Scientist: The target is 8-oxo-dGTP diphosphatase from Bacillus: MIVLSDLAGNKVELSFGRQAETNQIRHVLCITEYSGYWLCTNHKTRGIEFPGGKLEEGEKPEEAAKREIFEETGGEVGELTFIGQYKVISENEEFVKGVFYAVVKEIVSKNDYMETRGPVLVKHDILFEKLDESFSFIMKDGVVKKIIEYIKSEREANPFCS

The starting nanobody, numbered sequentially, is: QVKLQESGGGLVQPGESLTLSCAVSVRLSSFDIVGWYRQAPGKQREMVASITSDGDTSYLDSVKGRFTVSRDNTKNTVKLQMNSLKPEDTAIYYCNAKKTKGHFESDYWGQGTQVTVSS

Folding the sequences together gives this model.
């Protein structure tokens, strides 16, 4: 378990793999790739970020991940892998975000991307550089960076298992 | 405590209009996105219309051109103008308000107001 603070002062408890808090997932964050790029979305009020959102009633986290990626980017998921979860703790409230890694096979154009302005392709290396104001607040703290470091480490270190 | 209270629902004939209103108990400007969802019997709750703090709107395809969402930050109200109502618009309509602070996301709902369009 990794304990962080986000840039807004929330405590974050990040853990990889399935844990006791996996049953508490109410939101998803989808580390998404398409054609050698990170596939992000331009949220109307937050800026450029990975797709994600709240589970609908009766929806499983995997279903929410695919739905949010499609709604916000037009991306059709080909591969979906559960990475872990993080708990966000703010004063008297907390909730759990499930983290997925997704590979999109095709992006279709949509007339409306709901709460976002649609897909944004981001070079893999830019997420380790200083991000400008077009990027969402959540992309600039250590939480997403730790998740991406874990994903890269797993893909390079052990081709036989996760 | 954040409270959202809907009003303006009712029974109407096809082709008629209704205006839904949502009173918000705190400054409306503190929310990133506000709007309206609906749920018909046996169906999933779906987004109908949303509006950002900057006035950017989004609509469900089946209501586009018929429904208009607006927000009044001075009166702390969100409105949904529903024109050319159809029987398929029959549902409970919920006011919704969202805000984000870092990784923390808050989502607030009203109790709902029934809209029934007779056949």
């Amino acid at each position: 378990m990794i304990v962080l603070s986000d840039l807004a002062g929330n405590k974050v408890e990040l853990s990889f793999g399935r844990q006791a808090e996996t049953n508490q997932i109410r939101h998803v964050l989808c580390i998404t790739e398409y054609s050698g790029y990170w596939l992000c979305t331009n949220h109307k009020t937050r800026g450029i970020e990975f797709p994600g959102g709240k589970l609908e009633e009766g929806e499983k986290p995997e279903e929410a991940a695919k739905r949010e990626i499609f709604e916000e980017t037009g991306g059709e998921v080909g591969e979906l892998t559960f990475i872990g979860q993080y708990k966000v703790i703010s004063e008297n409230e907390e909730f759990v975000k499930g983290v997925f890694y997704a590979v999109v096979k095709e992006i279709v154009s949509k007339n409306d991307y709901m709460e976002t302005r649609g897909p944004v392709l981001v070079k893999h290396d830019i997420l380790f550089e200083k991000l400008d104001e077009s990027f969402s607040f959540i992309m600039k703290d250590g939480v997403v960076k730790k998740i991406i470091e874990y994903i890269k480490s797993e893909r390079e270190a052990n081709p036989f298992c996760s | 405590q954040v409270k959202l209270q809907e009003s303006g629902g009712g029974l109407v004939q096809p082709g008629e209009s209704l205006t839904l209103s949502c009173a918000v108990s705190v400054r409306l400007s503190s929310f990133d996105i506000v709007g309206w969802y609906r749920q018909a019997p046996g169906k999933q709750r779906e987004m109908v219309a949303s509006i950002t703090s900057d006035g950017d709107t989004s609509y469900l395809d089946s209501v586009k051109g018929r429904f208009t969402v607006s927000r009044d930050n001075t009166k702390n109200t969100v409105k949904l103008q529903m024109n050319s109502l159809k029987p398929e618009d029959t549902a409970i309509y919920y006011c919704n308000a969202k805000k984000t602070k870092g990784h923390f996301e808050s989502d607030y709902w009203g109790q709902g107001t029934q809209v029934t369009v007779s056949s």

Colleague: All structures and effects on binding here are computed predictions, not measurements.

Scientist: Would the binder replacement Ile33Asp be expected to raise or lower binding?

Colleague: Lower it, most likely. Ile33, in CDR1, rests against the target's Glu115. Aspartate puts a negative charge beside that acid, probably repelling it, and the binder's Met47 loses contact with target Met114.

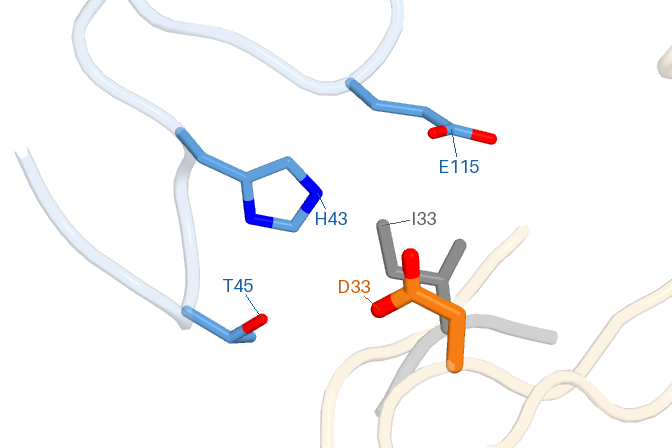
Ile33Asp near target His43, Thr45 and Glu115, with the old side chain gray, the new one orange and target residues blue. Here and below, any dashes link polar atoms that lie close in one sampled model; only those that persist from model to model count as bonds in the text.

Scientist: Does a mutant with Asp32Phe, Thr100Gly, Gly102Val and Phe104Val bind more or less avidly than the parent sequence?

Colleague: Far less avidly, by prediction, with no reliable binding arrangement. In the parent sequence, Asp32 touches target Thr45, Thr100 hydrogen-bonds to Arg46, and Phe104 lies against a patch including Val88 and Phe95. Trimming those CDR3 side chains could remove support, but no single replacement can be blamed.

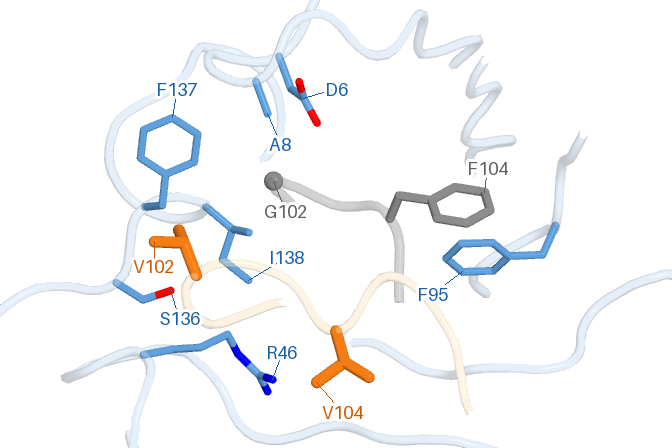
Phe104Val and Gly102Val overlaid on the parent pose, near target Asp6, Ala8, Phe95 and Ile138.

Scientist: How do Ser53Thr, Asp56Glu, Lys101Thr and Asp107Lys together affect recognition?

Colleague: Predicted recognition suffers greatly, and the complex becomes uncertain. Asp56 normally forms salt bridges with target Lys44 and Arg117, while Lys101 touches Ala8 and bonds through the backbone to Asn10. Position 107 also turns positive near target Lys54. Any of these changes might contribute.

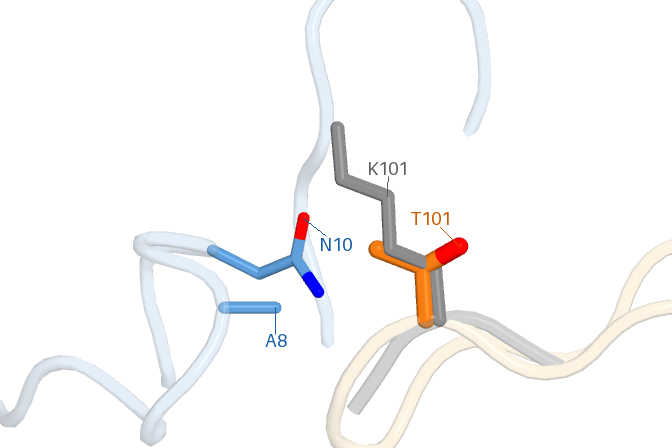
Lys101Thr beside target Ala8 and Asn10.

Scientist: How does His103Trp change affinity?

Colleague: It probably lowers it sharply, leaving no dependable pose. His103, in CDR3, nestles among the target's Asp6, Tyr86, Val88, Ile138 and Val143. It hydrogen-bonds to Tyr86 and Asp141, with backbone bonds to Asp6 and Lys97. Tryptophan is presumably too bulky and cannot reproduce histidine's bonding geometry.

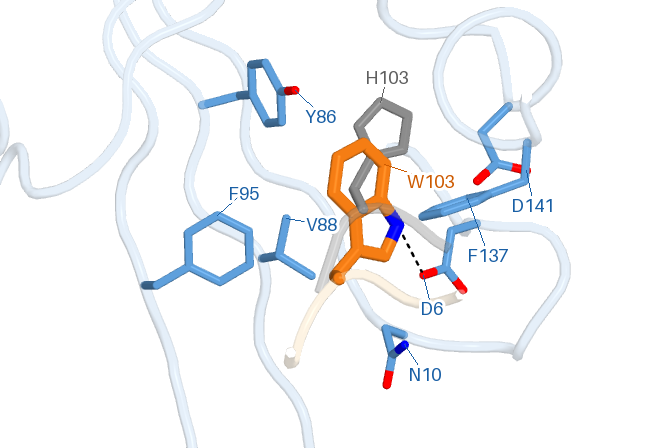
His103Trp among target Asp6, Tyr86, Val88 and Asp141.

Scientist: Does Glu105Pro improve recognition?

Colleague: No, modelled recognition is much worse, with no convincing placement. Proline removes the salt bridge from Glu105 to target Lys97. It also restricts the backbone and lacks an amide hydrogen, so it may distort the loop carrying His103.

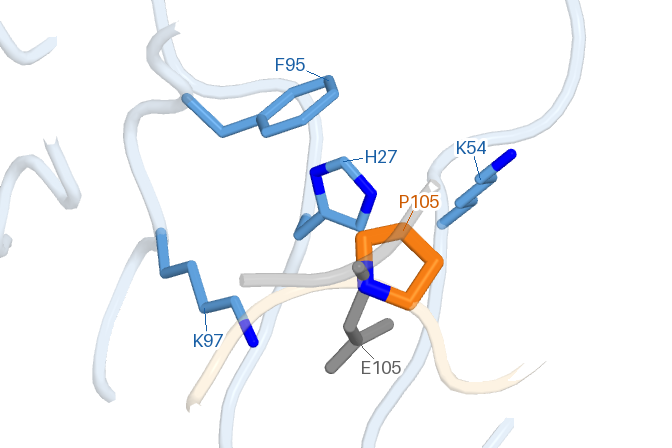
Glu105Pro near target His27, Lys54, Phe95 and Lys97.

Scientist: True or false: combining Ser53Thr, Gly102Asn, Phe104Arg and Asp107Asn changes binding very little.

Colleague: False; predicted binding deteriorates severely, and the pose is unresolved. Gly102 skims target Asp6, Ala8 and Ile138, where a side chain might not fit, and arginine brings charge to Phe104's partly hydrophobic patch. This mutant cannot separate those possibilities.

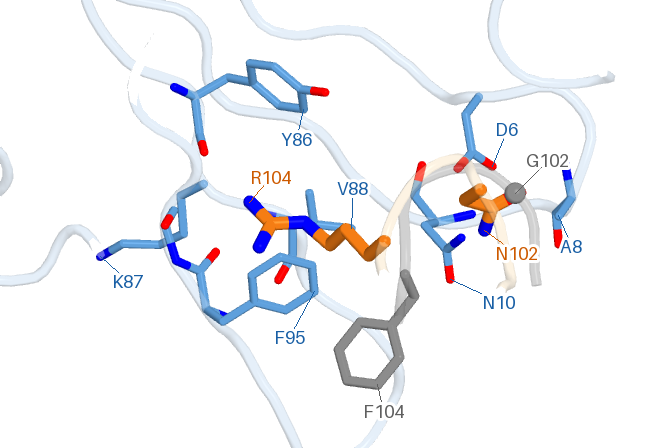
Phe104Arg and Gly102Asn superimposed on the parent pose, near target Asp6, Asn10, Val88 and Phe95.

Scientist: Should Ser58Arg raise or lower binding?

Colleague: Neither; binding is predicted to stay about level, so the parent sequence stands. In CDR2, serine's hydrogen bond to target Asp112 becomes a salt bridge, and arginine also reaches Met114. However, the binder's Met47 leaves Met114 and its Lys98 loses a salt bridge to Glu115, perhaps cancelling the gain.

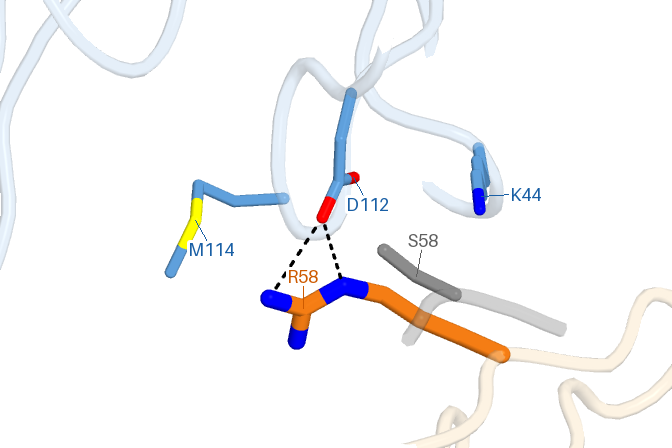
Ser58Arg with target Lys44, Asp112 and Met114.

Scientist: Does the Asp107Leu mutant bind more or less avidly?

Colleague: Less avidly, the predictions say. Aspartate only grazes target Lys54, whereas leucine packs against it. Meanwhile, the binder's Glu105 switches its salt bridge from Lys97 to Arg46. The contacts don't clearly explain the decline, though an acid may suit the lysine's surroundings better.

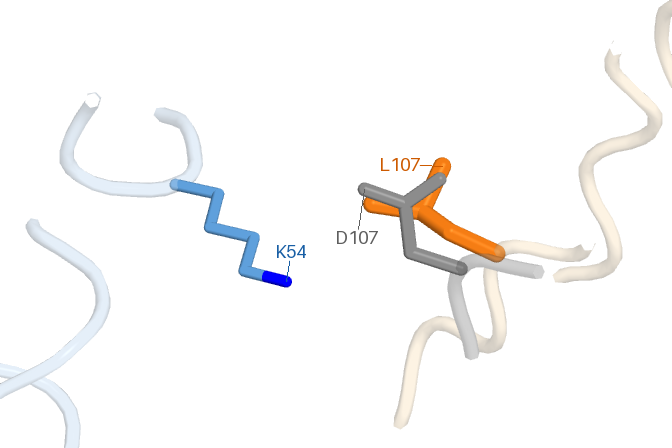
Asp107Leu beside target Lys54.

Scientist: What happens to recognition with Ser58Asp, Gly102Asp, Phe104Leu and Glu105Asp?

Colleague: It is expected to suffer badly, with no trustworthy pose. New acids at 58 and 102 would sit near the target's Asp112 and Asp6, inviting repulsion, while the shorter acid at 105 might miss Lys97. Their individual effects, and leucine's, remain unknown.

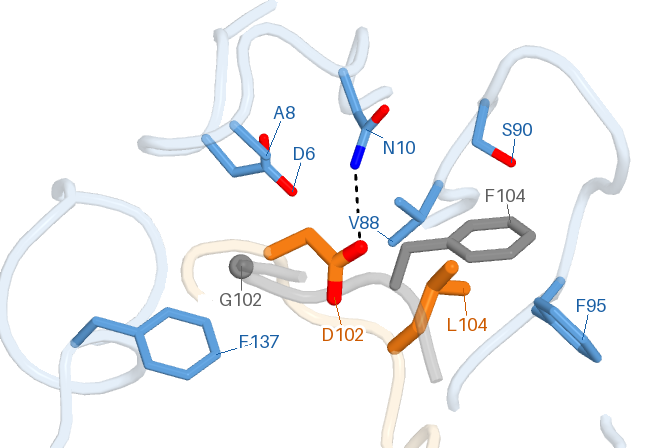
Phe104Leu and Gly102Asp near target Asp6, Ala8, Val88 and Phe95.

Scientist: What does Asp56Leu do to affinity?

Colleague: It probably lowers it a great deal. Leucine cannot make aspartate's salt bridges to target Lys44 and Arg117, and hardly contacts either. The binder's Lys98 also loses its bridge to Glu115. This positive patch appears to need an acidic partner.

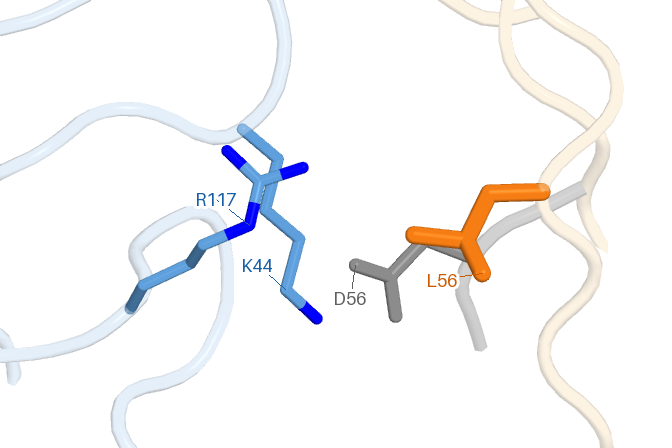
Asp56Leu facing target Lys44 and Arg117.

Scientist: Do Thr57Asp, Phe104Met, Glu105Gln and Ser106Leu improve recognition?

Colleague: Yes, predicted recognition improves, and this mutant becomes the parent sequence. Flexible, hydrophobic Met104 keeps contact with target Val88, Ser90, Glu93 and Phe95 and adds Ile89. Leu106 reaches Glu93, where serine had no steady partner. Gln105 gives up the Lys97 bridge and leans on Arg46, so that bridge is dispensable here. Asp57, like threonine, only brushes Lys44. In the framework, Lys64 gains a salt bridge to target Asp112 and Met47 reaches Glu115. The credit belongs to the set.

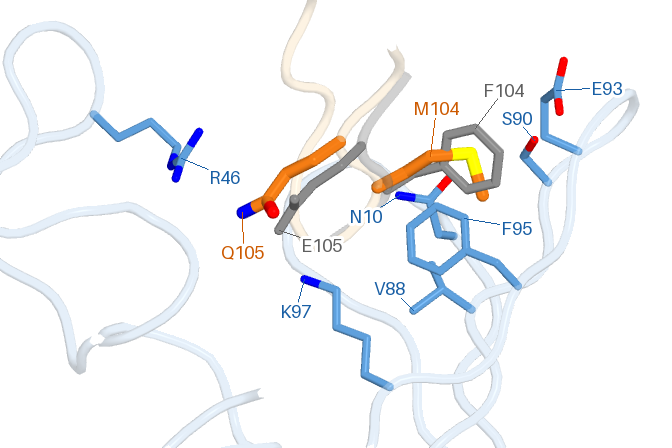
Phe104Met and Glu105Gln near target Arg46, Val88, Glu93, Phe95 and Lys97.

Scientist: True or false: Asp56Asn, Asp57Trp, Thr100Tyr and Lys101Arg leave binding much like that of the new parent sequence.

Colleague: False; computed binding falls steeply, without a credible pose. Asparagine removes the charge facing target Lys44 and Arg117, and bulky tyrosine may disrupt Thr100's hydrogen bond to Arg46. Neither cause is isolated.

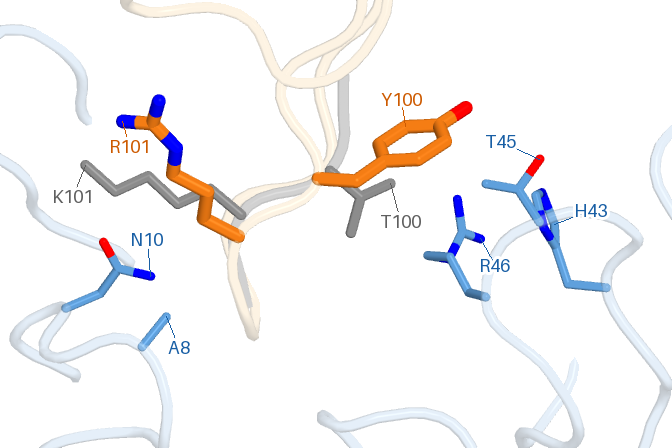
Thr100Tyr and Lys101Arg near target Ala8, Asn10, Thr45 and Arg46.

Scientist: Would Asp56Glu, Met104Phe, Gln105Glu and Leu106Tyr raise or lower binding?

Colleague: Lower it, according to the prediction. Phe104 packs broadly, Glu105 recovers the bridge to target Lys97, and Tyr106 hydrogen-bonds to Glu93. But Glu56 keeps Arg117 while losing Lys44, the binder's Met47 leaves Met114 and Glu115, and Ser58 swaps Asp112 for Lys44. The longer acid may unsettle this side of the interface, outweighing the CDR3 gains.

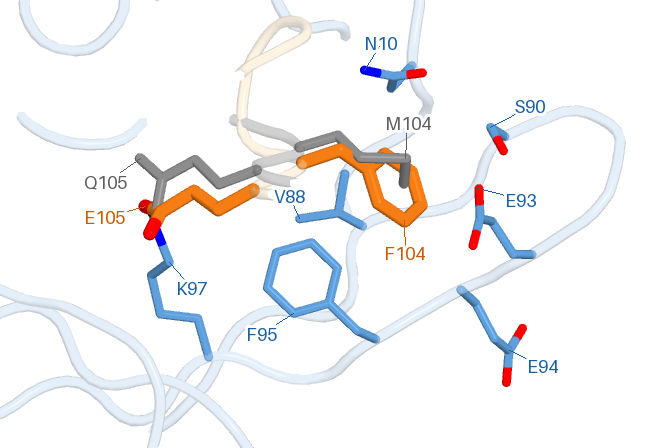
Met104Phe and Gln105Glu near target Val88, Glu93, Phe95 and Lys97.

Scientist: Does Met104Arg alone bind more or less avidly?

Colleague: It is predicted to bind far less avidly. Arginine gains a salt bridge to target Glu93 and a hydrogen bond to Ser90, but abandons Val88 and Ile89, and the binder's Leu106 loses Glu93. Hydrophobic packing seems to matter more here than charge pairing.

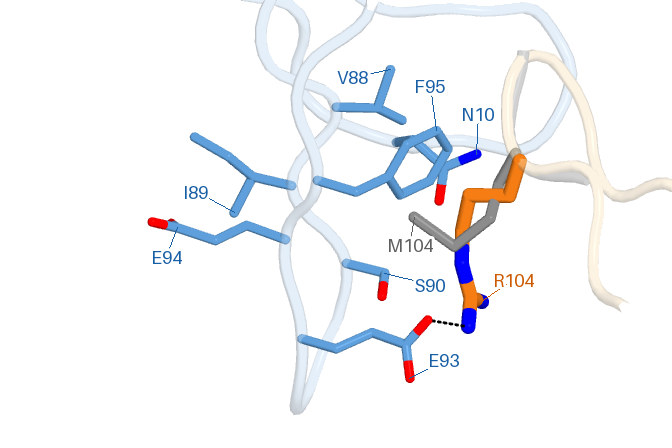
Met104Arg among target Val88, Ile89, Ser90, Glu93 and Phe95.

Scientist: How does Ser58Gly affect recognition?

Colleague: Modelled recognition improves, and the replacement is kept. Serine's hydrogen bond to target Asp112 disappears, but the binder's Tyr59 gains a backbone bond to that residue, and Lys64 bonds to the backbone of target Asn111. Met104 loses Ile89 and Gln105 loses Arg46. Glycine may let the binder settle closer to the Asp112 loop.

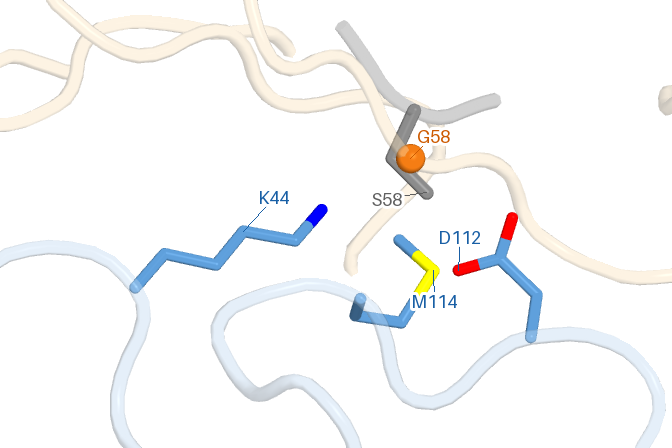
Ser58Gly near target Lys44, Asp112 and Met114.

Scientist: Which design is best overall?

Colleague: The one carrying Thr57Asp, Ser58Gly, Phe104Met, Glu105Gln and Ser106Leu. It has a confidently modelled interface and is predicted to bind far better than the start: QVKLQESGGGLVQPGESLTLSCAVSVRLSSFDIVGWYRQAPGKQREMVASITSDGDDGYLDSVKGRFTVSRDNTKNTVKLQMNSLKPEDTAIYYCNAKKTKGHMQLDYWGQGTQVTVSS

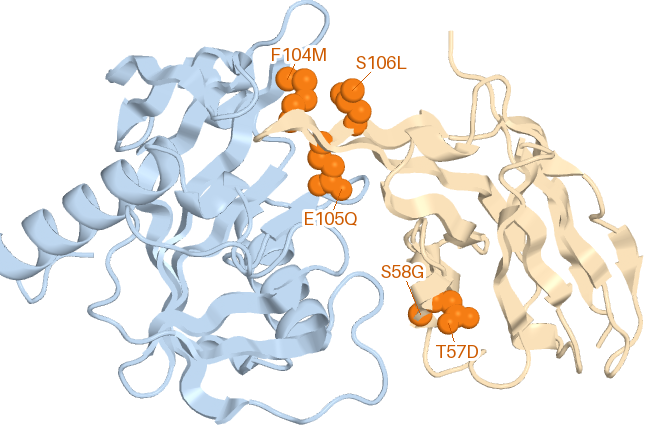
The final complex, with the target pale blue, the binder pale orange and side chains that differ from the start as orange spheres.

Scientist: What does this target want from a binder?

Colleague: The predictions favor histidine at 103, bonded to target Tyr86 and Asp141, and a hydrophobic side chain such as methionine at 104, against Val88 and Phe95. They favor aspartate at 56 for Lys44 and Arg117, aspartate at 107 for Lys54, and isoleucine at 33 beside Glu115. Glycine at 58 is preferred, with Tyr59 and Lys64 engaging Asp112. Thr100, Gly102 and Leu106 belong to the best design, though none is tested alone.

The predictions disfavor an acid at 33, leucine at 56 or 107, tryptophan at 103, arginine at 104 and proline at 105. A new salt bridge is no guarantee of better predicted binding when it costs existing contacts.